User: The target is NAD(P)H dehydrogenase (quinone) from Pseudomonadota.

Target sequence: MKSSKTLVIVTHPDIHKSIINKRWLQELQKNPELVTIHQLHEQYPDGKIDVAAEQKLLLEHDTIILQFPLYWFSTPPLLKQWQDEVLTHGFAYGRGTEKLAGKRIGAAVSAGIKEVDYRKSGRYHYTLEELLRPLRVTIEYISAEYLPAFACYGIESGISEEELDANAAQYLQYIRDLTPASCDIAD

Starting minibinder sequence: QSEKERFYRAYRRGIRLFRRRIEKHPPEEQRKYKRRFYRALRRLVKSDGKDKKALKRFRRLIKEVE

Model: Every structure and binding outcome here is a computational prediction, not a measurement.

User: Binder Y11, in helix 1, has no defined partner because the starting design lacks a reliable pose. Which way does affinity move with Y11R?

Model: Sharply upward, by prediction, making this the current lead. The binder settles into place with R11 salt-bridged to target E98. Arginine's positive charge probably supplies an anchor that tyrosine cannot.

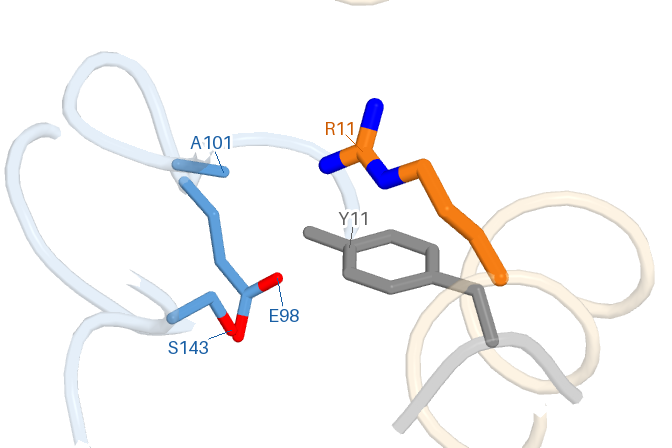
Y11R near target E98, A101 and S143, with the old side chain gray, the new one orange and target residues blue. In every panel, a dashed line is a polar contact in that particular model; the discussion ignores those that don't recur across predictions.

User: Binder R12 contacts target E98 and the Y141 backbone. In helix 2, R35, R36 and L41 meet target D184, D187 and A101/G102, respectively. Is the complex more or less stable with R12E/R35L/R36H/L41Q?

Model: Much less stable in the model, so the lead stays. No reliable pose remains. Removing three arginines from acidic partners and making a packing leucine polar could all contribute.

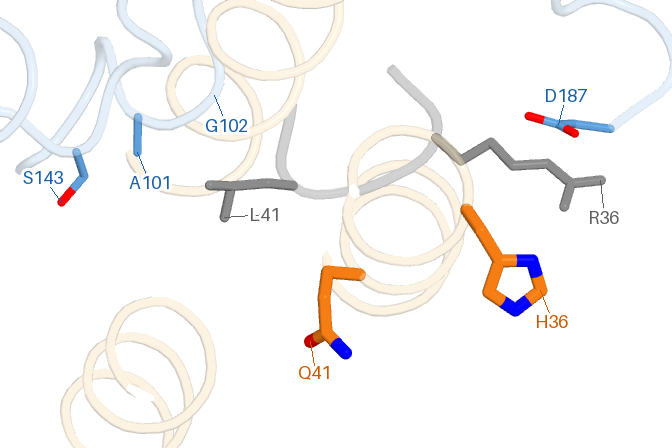
R36H and L41Q, overlaid on the earlier pose, with target A101, G102 and D187.

User: Binder Y8 rests on target R95/G96, and R42 bonds to target D62 and the G102 backbone. R35 and L41 sit as before. How does Y8A/R35L/L41S/R42N rate for affinity?

Model: Strongly negative, the prediction says, and it is dropped. The binder has no dependable placement, perhaps because shorter side chains give up packing in both helices along with the D62 salt bridge.

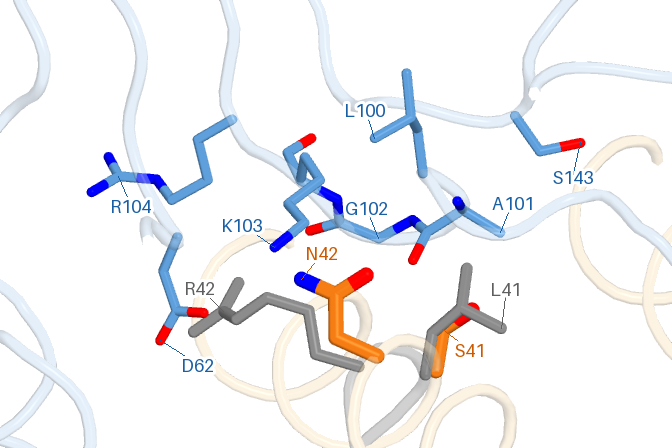
R42N and L41S, overlaid on the earlier pose, with target D62 and L100 through R104.

User: Where does affinity go with R12Q alone, replacing the arginine that holds target E98 and Y141?

Model: Downward, as modelled, so the lead keeps R12. Q12 hydrogen-bonds to target S143, and binder Y38 gains packing on target A144, while binder E5 loses packing on target R95. The neutral hydrogen bond apparently cannot replace the salt bridge here.

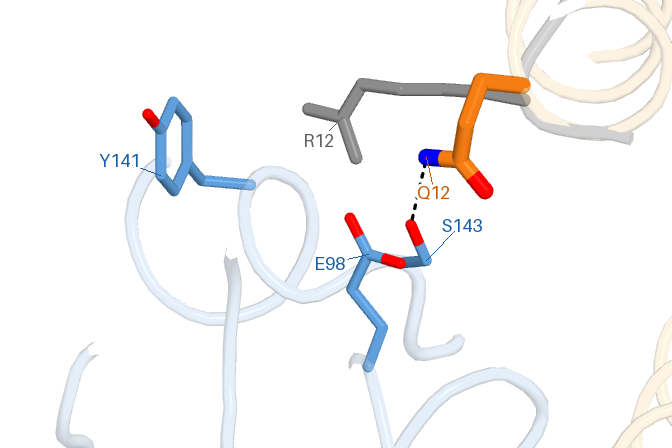
R12Q with target E98, Y141 and S143.

User: Binder R19 hydrogen-bonds to the target backbone at E140 and A144, and R57, in helix 3, at D187. Y8 and R12 keep their partners. Does Y8E/R12I/R19Q/R57S make the complex more or less stable?

Model: Less stable, by prediction, and it is set aside. The pose shifts: E8 touches target G96, I12 touches G96 and E98, Q19 bonds only to E140, and S57 disengages. Binder R16 takes over R12's bonds, but R11 loses target E98 and E5 loses R95, which may outweigh that gain.

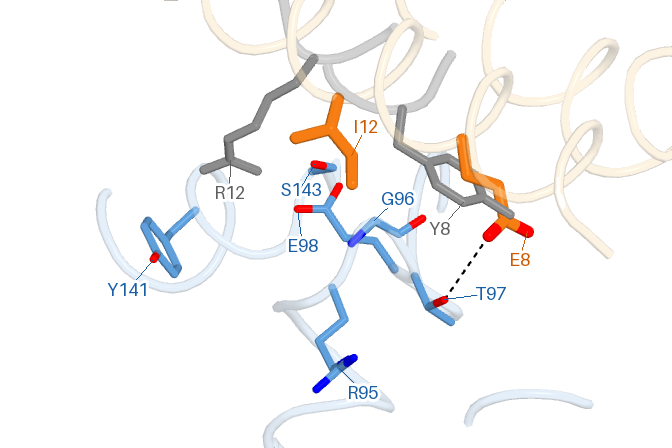
R12I and Y8E with target R95 through E98, Y141 and S143.

User: Binder E5 salt-bridges target R95, R9 has no steady partner, I15 grazes target S143, and R35 lies against D184. How do you rate E5D/R9E/I15L/R35M?

Model: Positive for predicted affinity; this becomes the current lead. D5 packs against target R95, E9 brushes it, L15 sits more fully on S143, and M35 meets P180. Binder R12 loses its bond to target Y141. Better nonpolar packing and less positive charge near R95 may help, though no mutation is isolated.

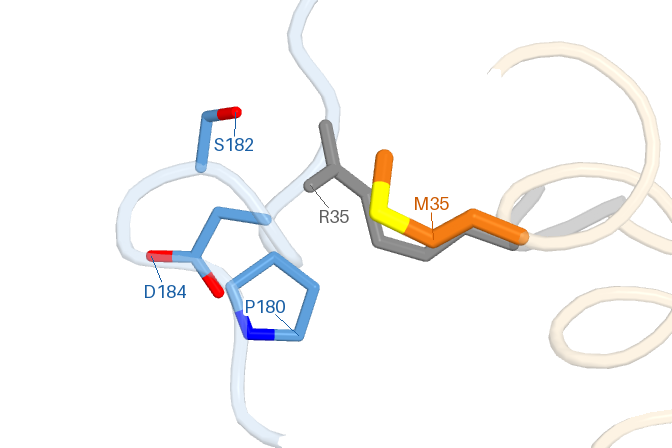
R35M with target P180, S182 and D184.

User: Binder R11 and R12 both pair with target E98, R19 holds the E140/A144 backbone, and L41 covers A101/G102. Which way does R11H/R12H/R19Q/L41I move affinity?

Model: Steeply downward in the prediction, leaving the lead unchanged. No convincing pose emerges. Histidine is shorter and mostly neutral, so losing both E98 salt bridges is a plausible cause.

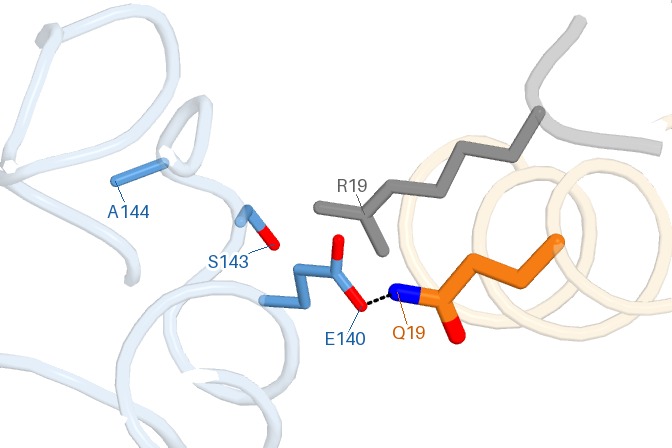
R19Q with target E140, S143 and A144.

User: Binder Y38 lies on target G102/E145 and V45 on K99/A101. R43 has no steady partner, and R11 holds E98. Would R11H/Y38H/R43F/V45Q leave the complex more or less stable?

Model: Far less stable, as computed, so it is not kept. The binding position becomes uncertain, possibly because the E98 anchor and helix 2 packing weaken together.

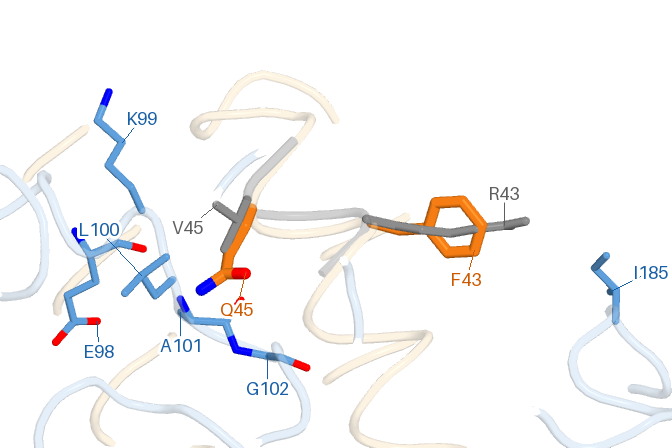
V45Q and R43F, overlaid on the earlier pose, with target E98 through G102 and I185.

User: Binder R12 packs against target E98 and salt-bridges it. Is R12K positive, negative or null for affinity?

Model: Null, most likely, by prediction; R12 stays. K12 keeps the salt bridge, although binder R39 loses one with target D184. Either positive side chain seems adequate in this setting.

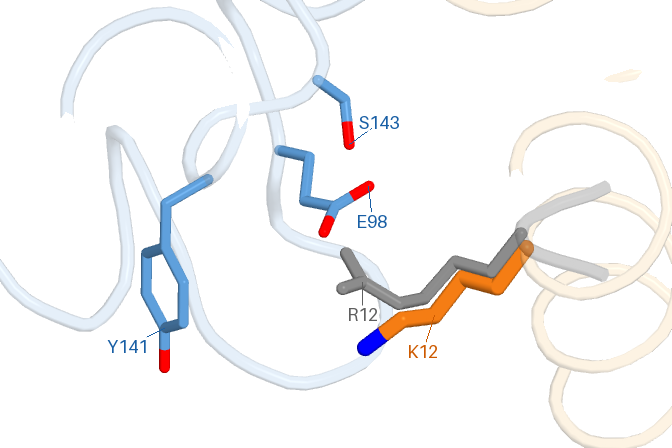
R12K with target E98, Y141 and S143.

User: Binder A10 and E23 make no steady target contact, M35 rests on target P180, and K46 is near target K2. Where does A10M/E23K/M35D/K46E take affinity?

Model: Upward, in the model, and this is now the current lead. E46 turns repulsion from target K2 into a salt bridge. That may outweigh the like charges now facing each other, E46 near target D62 and D35 near target E145. M10 and K23 stay off the interface, and individual contributions are unresolved.

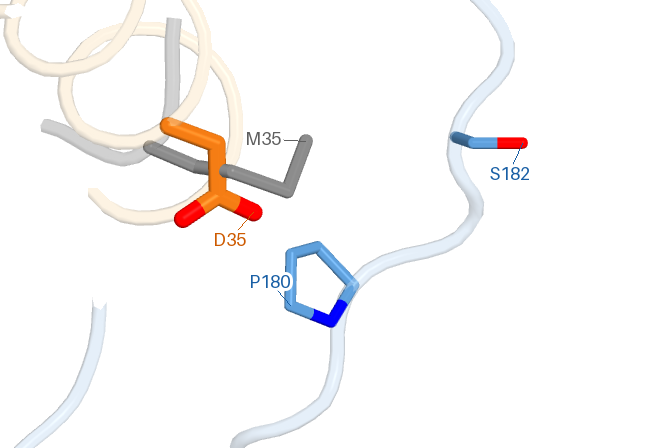
M35D with target P180 and S182.

User: Binder D5 now skims target R95, E9 salt-bridges it, L15 packs against S143, and K23 is unpaired. Is the complex more or less stable with D5E/E9Y/L15I/K23E?

Model: About equally stable, by prediction, so the lead stands. Y9 gives up the salt bridge, E5 and I15 touch the target lightly, and E23 remains unpaired. New contacts from binder K4 and Y8 around target G96/T97 may compensate.

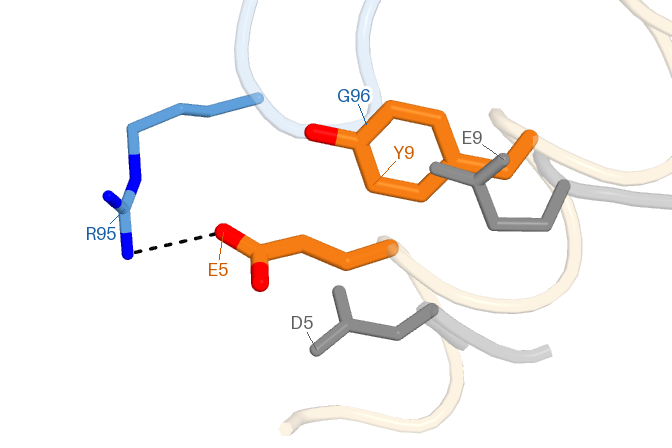
D5E and E9Y with target R95 and G96.

User: Binder R11 pairs with target E98, L15 meets S143, and Y38 covers G102/E145. How does R11N/L15K/Y38F rate?

Model: Strongly negative for modelled affinity, and it is discarded. The model finds no trustworthy pose. Asparagine cannot form the E98 salt bridge, though the charge added at 15 or the hydroxyl removed at 38 could also matter.

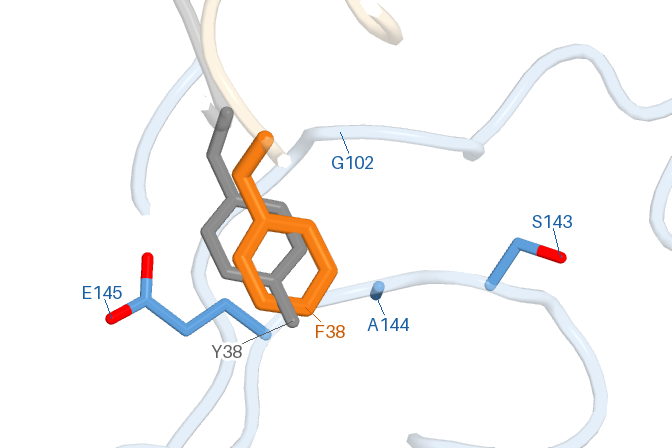
Y38F with target G102 and S143 through E145.

User: Binder F7 has no steady target contact, R12 salt-bridges target E98, and R57 now pairs with D184 and D187. Which way does affinity go with F7L/R12Q/R57E?

Model: Upward, as predicted, giving a new current lead. Q12 hydrogen-bonds to target S143, while L7 and E57 have no steady partner. Binder R43 replaces R60 in pairing with target D187. The contacts do not readily explain the gain. R12Q alone hurt an earlier lead, so its effect may depend on the other mutations.

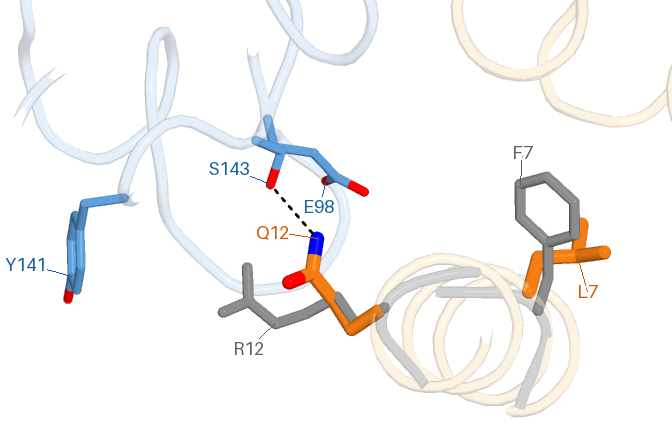
R12Q and F7L with target E98, Y141 and S143.

User: Binder R11 salt-bridges target E98 and R39 salt-bridges D187, while R20 and R59 lack steady partners. Does R11Y/R20E/R39K/R59L make the complex more or less stable?

Model: Less stable in the prediction, so the lead is retained. Y11 hydrogen-bonds to target E98 and packs against A101, Q12 also bonds to E98, and K39 rests on I185. E20 and L59 remain unengaged. The binder still docks with tyrosine at 11, but losing two salt bridges probably costs it.

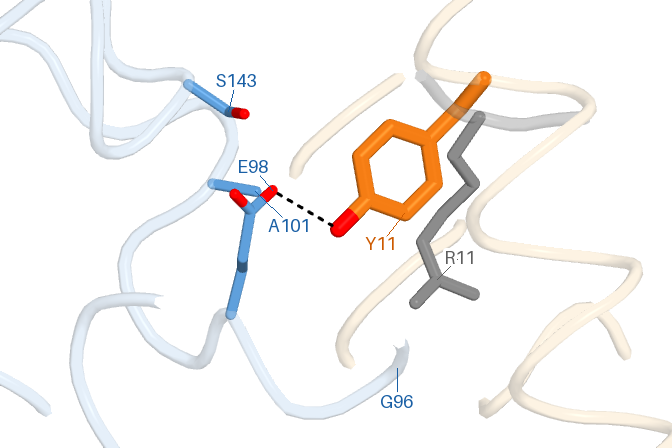
R11Y with target G96, E98, A101 and S143.

User: Binder Y8 covers target R95/G96/E98, Y38 covers G102/E145, R39 pairs with D187, and R42 holds D62 and G102/K103. How would you rate Y8W/Y38N/R39H/R42E?

Model: Negative for computed affinity, and it is not adopted. W8 keeps target R95/G96, N38 touches G102 and hydrogen-bonds to E145, and H39 meets C183/I185. E42 pairs with target K2 but faces D62's like charge. Giving up both arginine salt bridges and R42's packing is a likely cost.

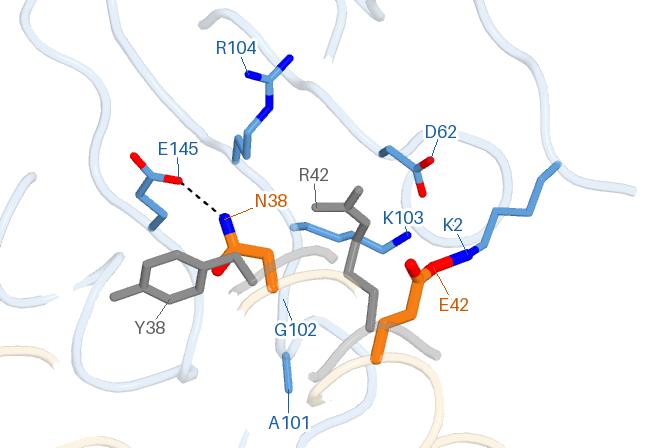
R42E and Y38N with target K2, D62, A101 through R104 and E145.

User: Which design is best overall, and what does this target want?

Model: The best is the F7L/R12Q/R57E lead, which also carries Y11R and the E5D/R9E/I15L/R35M and A10M/E23K/M35D/K46E sets. It has a confidently modelled interface and is predicted to bind far better than the start.

Final sequence: QSEKDRLYEMRQRGLRLFRRRIKKHPPEEQRKYKDRFYRALRRLVESDGKDKKALKEFRRLIKEVE

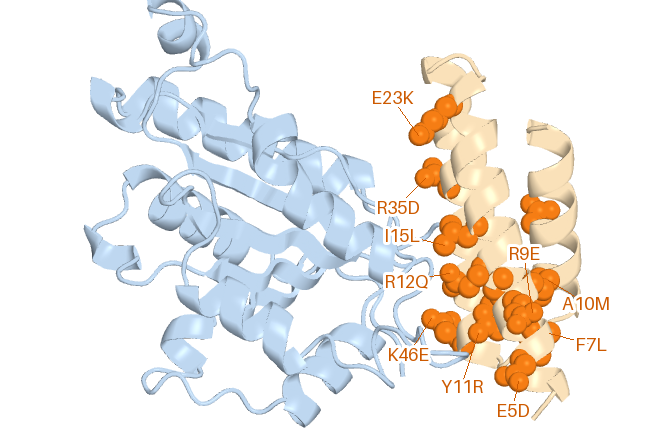
The final complex, with the target pale blue, the binder pale orange and side chains that differ from the start as orange spheres.

Above all, the predictions favor arginine at binder position 11, facing target E98, the one gain traced to a single mutation. Along helix 1, they favor acidic residues at 5 and 9 near target R95, tyrosine at 8 over R95/G96, leucine at 15 on S143, and arginine at 19 for the E140/A144 backbone. Position 12 depends on context, accepting a positive residue for target E98 or, in the best design, glutamine for S143.

In helix 2, they favor Y38, L41 and V45 packed against the target's K99 to G102 loop. Around that patch, charges complement the target: binder R31 with E145, R42 with D62, R39 and R43 with D187, and E46 with K2. These preferences are less certain, since they come from modelled contacts and grouped mutations.

The predictions argue against removing the positive charge at 11, shortening or reversing the charge of R42, and putting smaller or more polar side chains at 38, 41 and 45.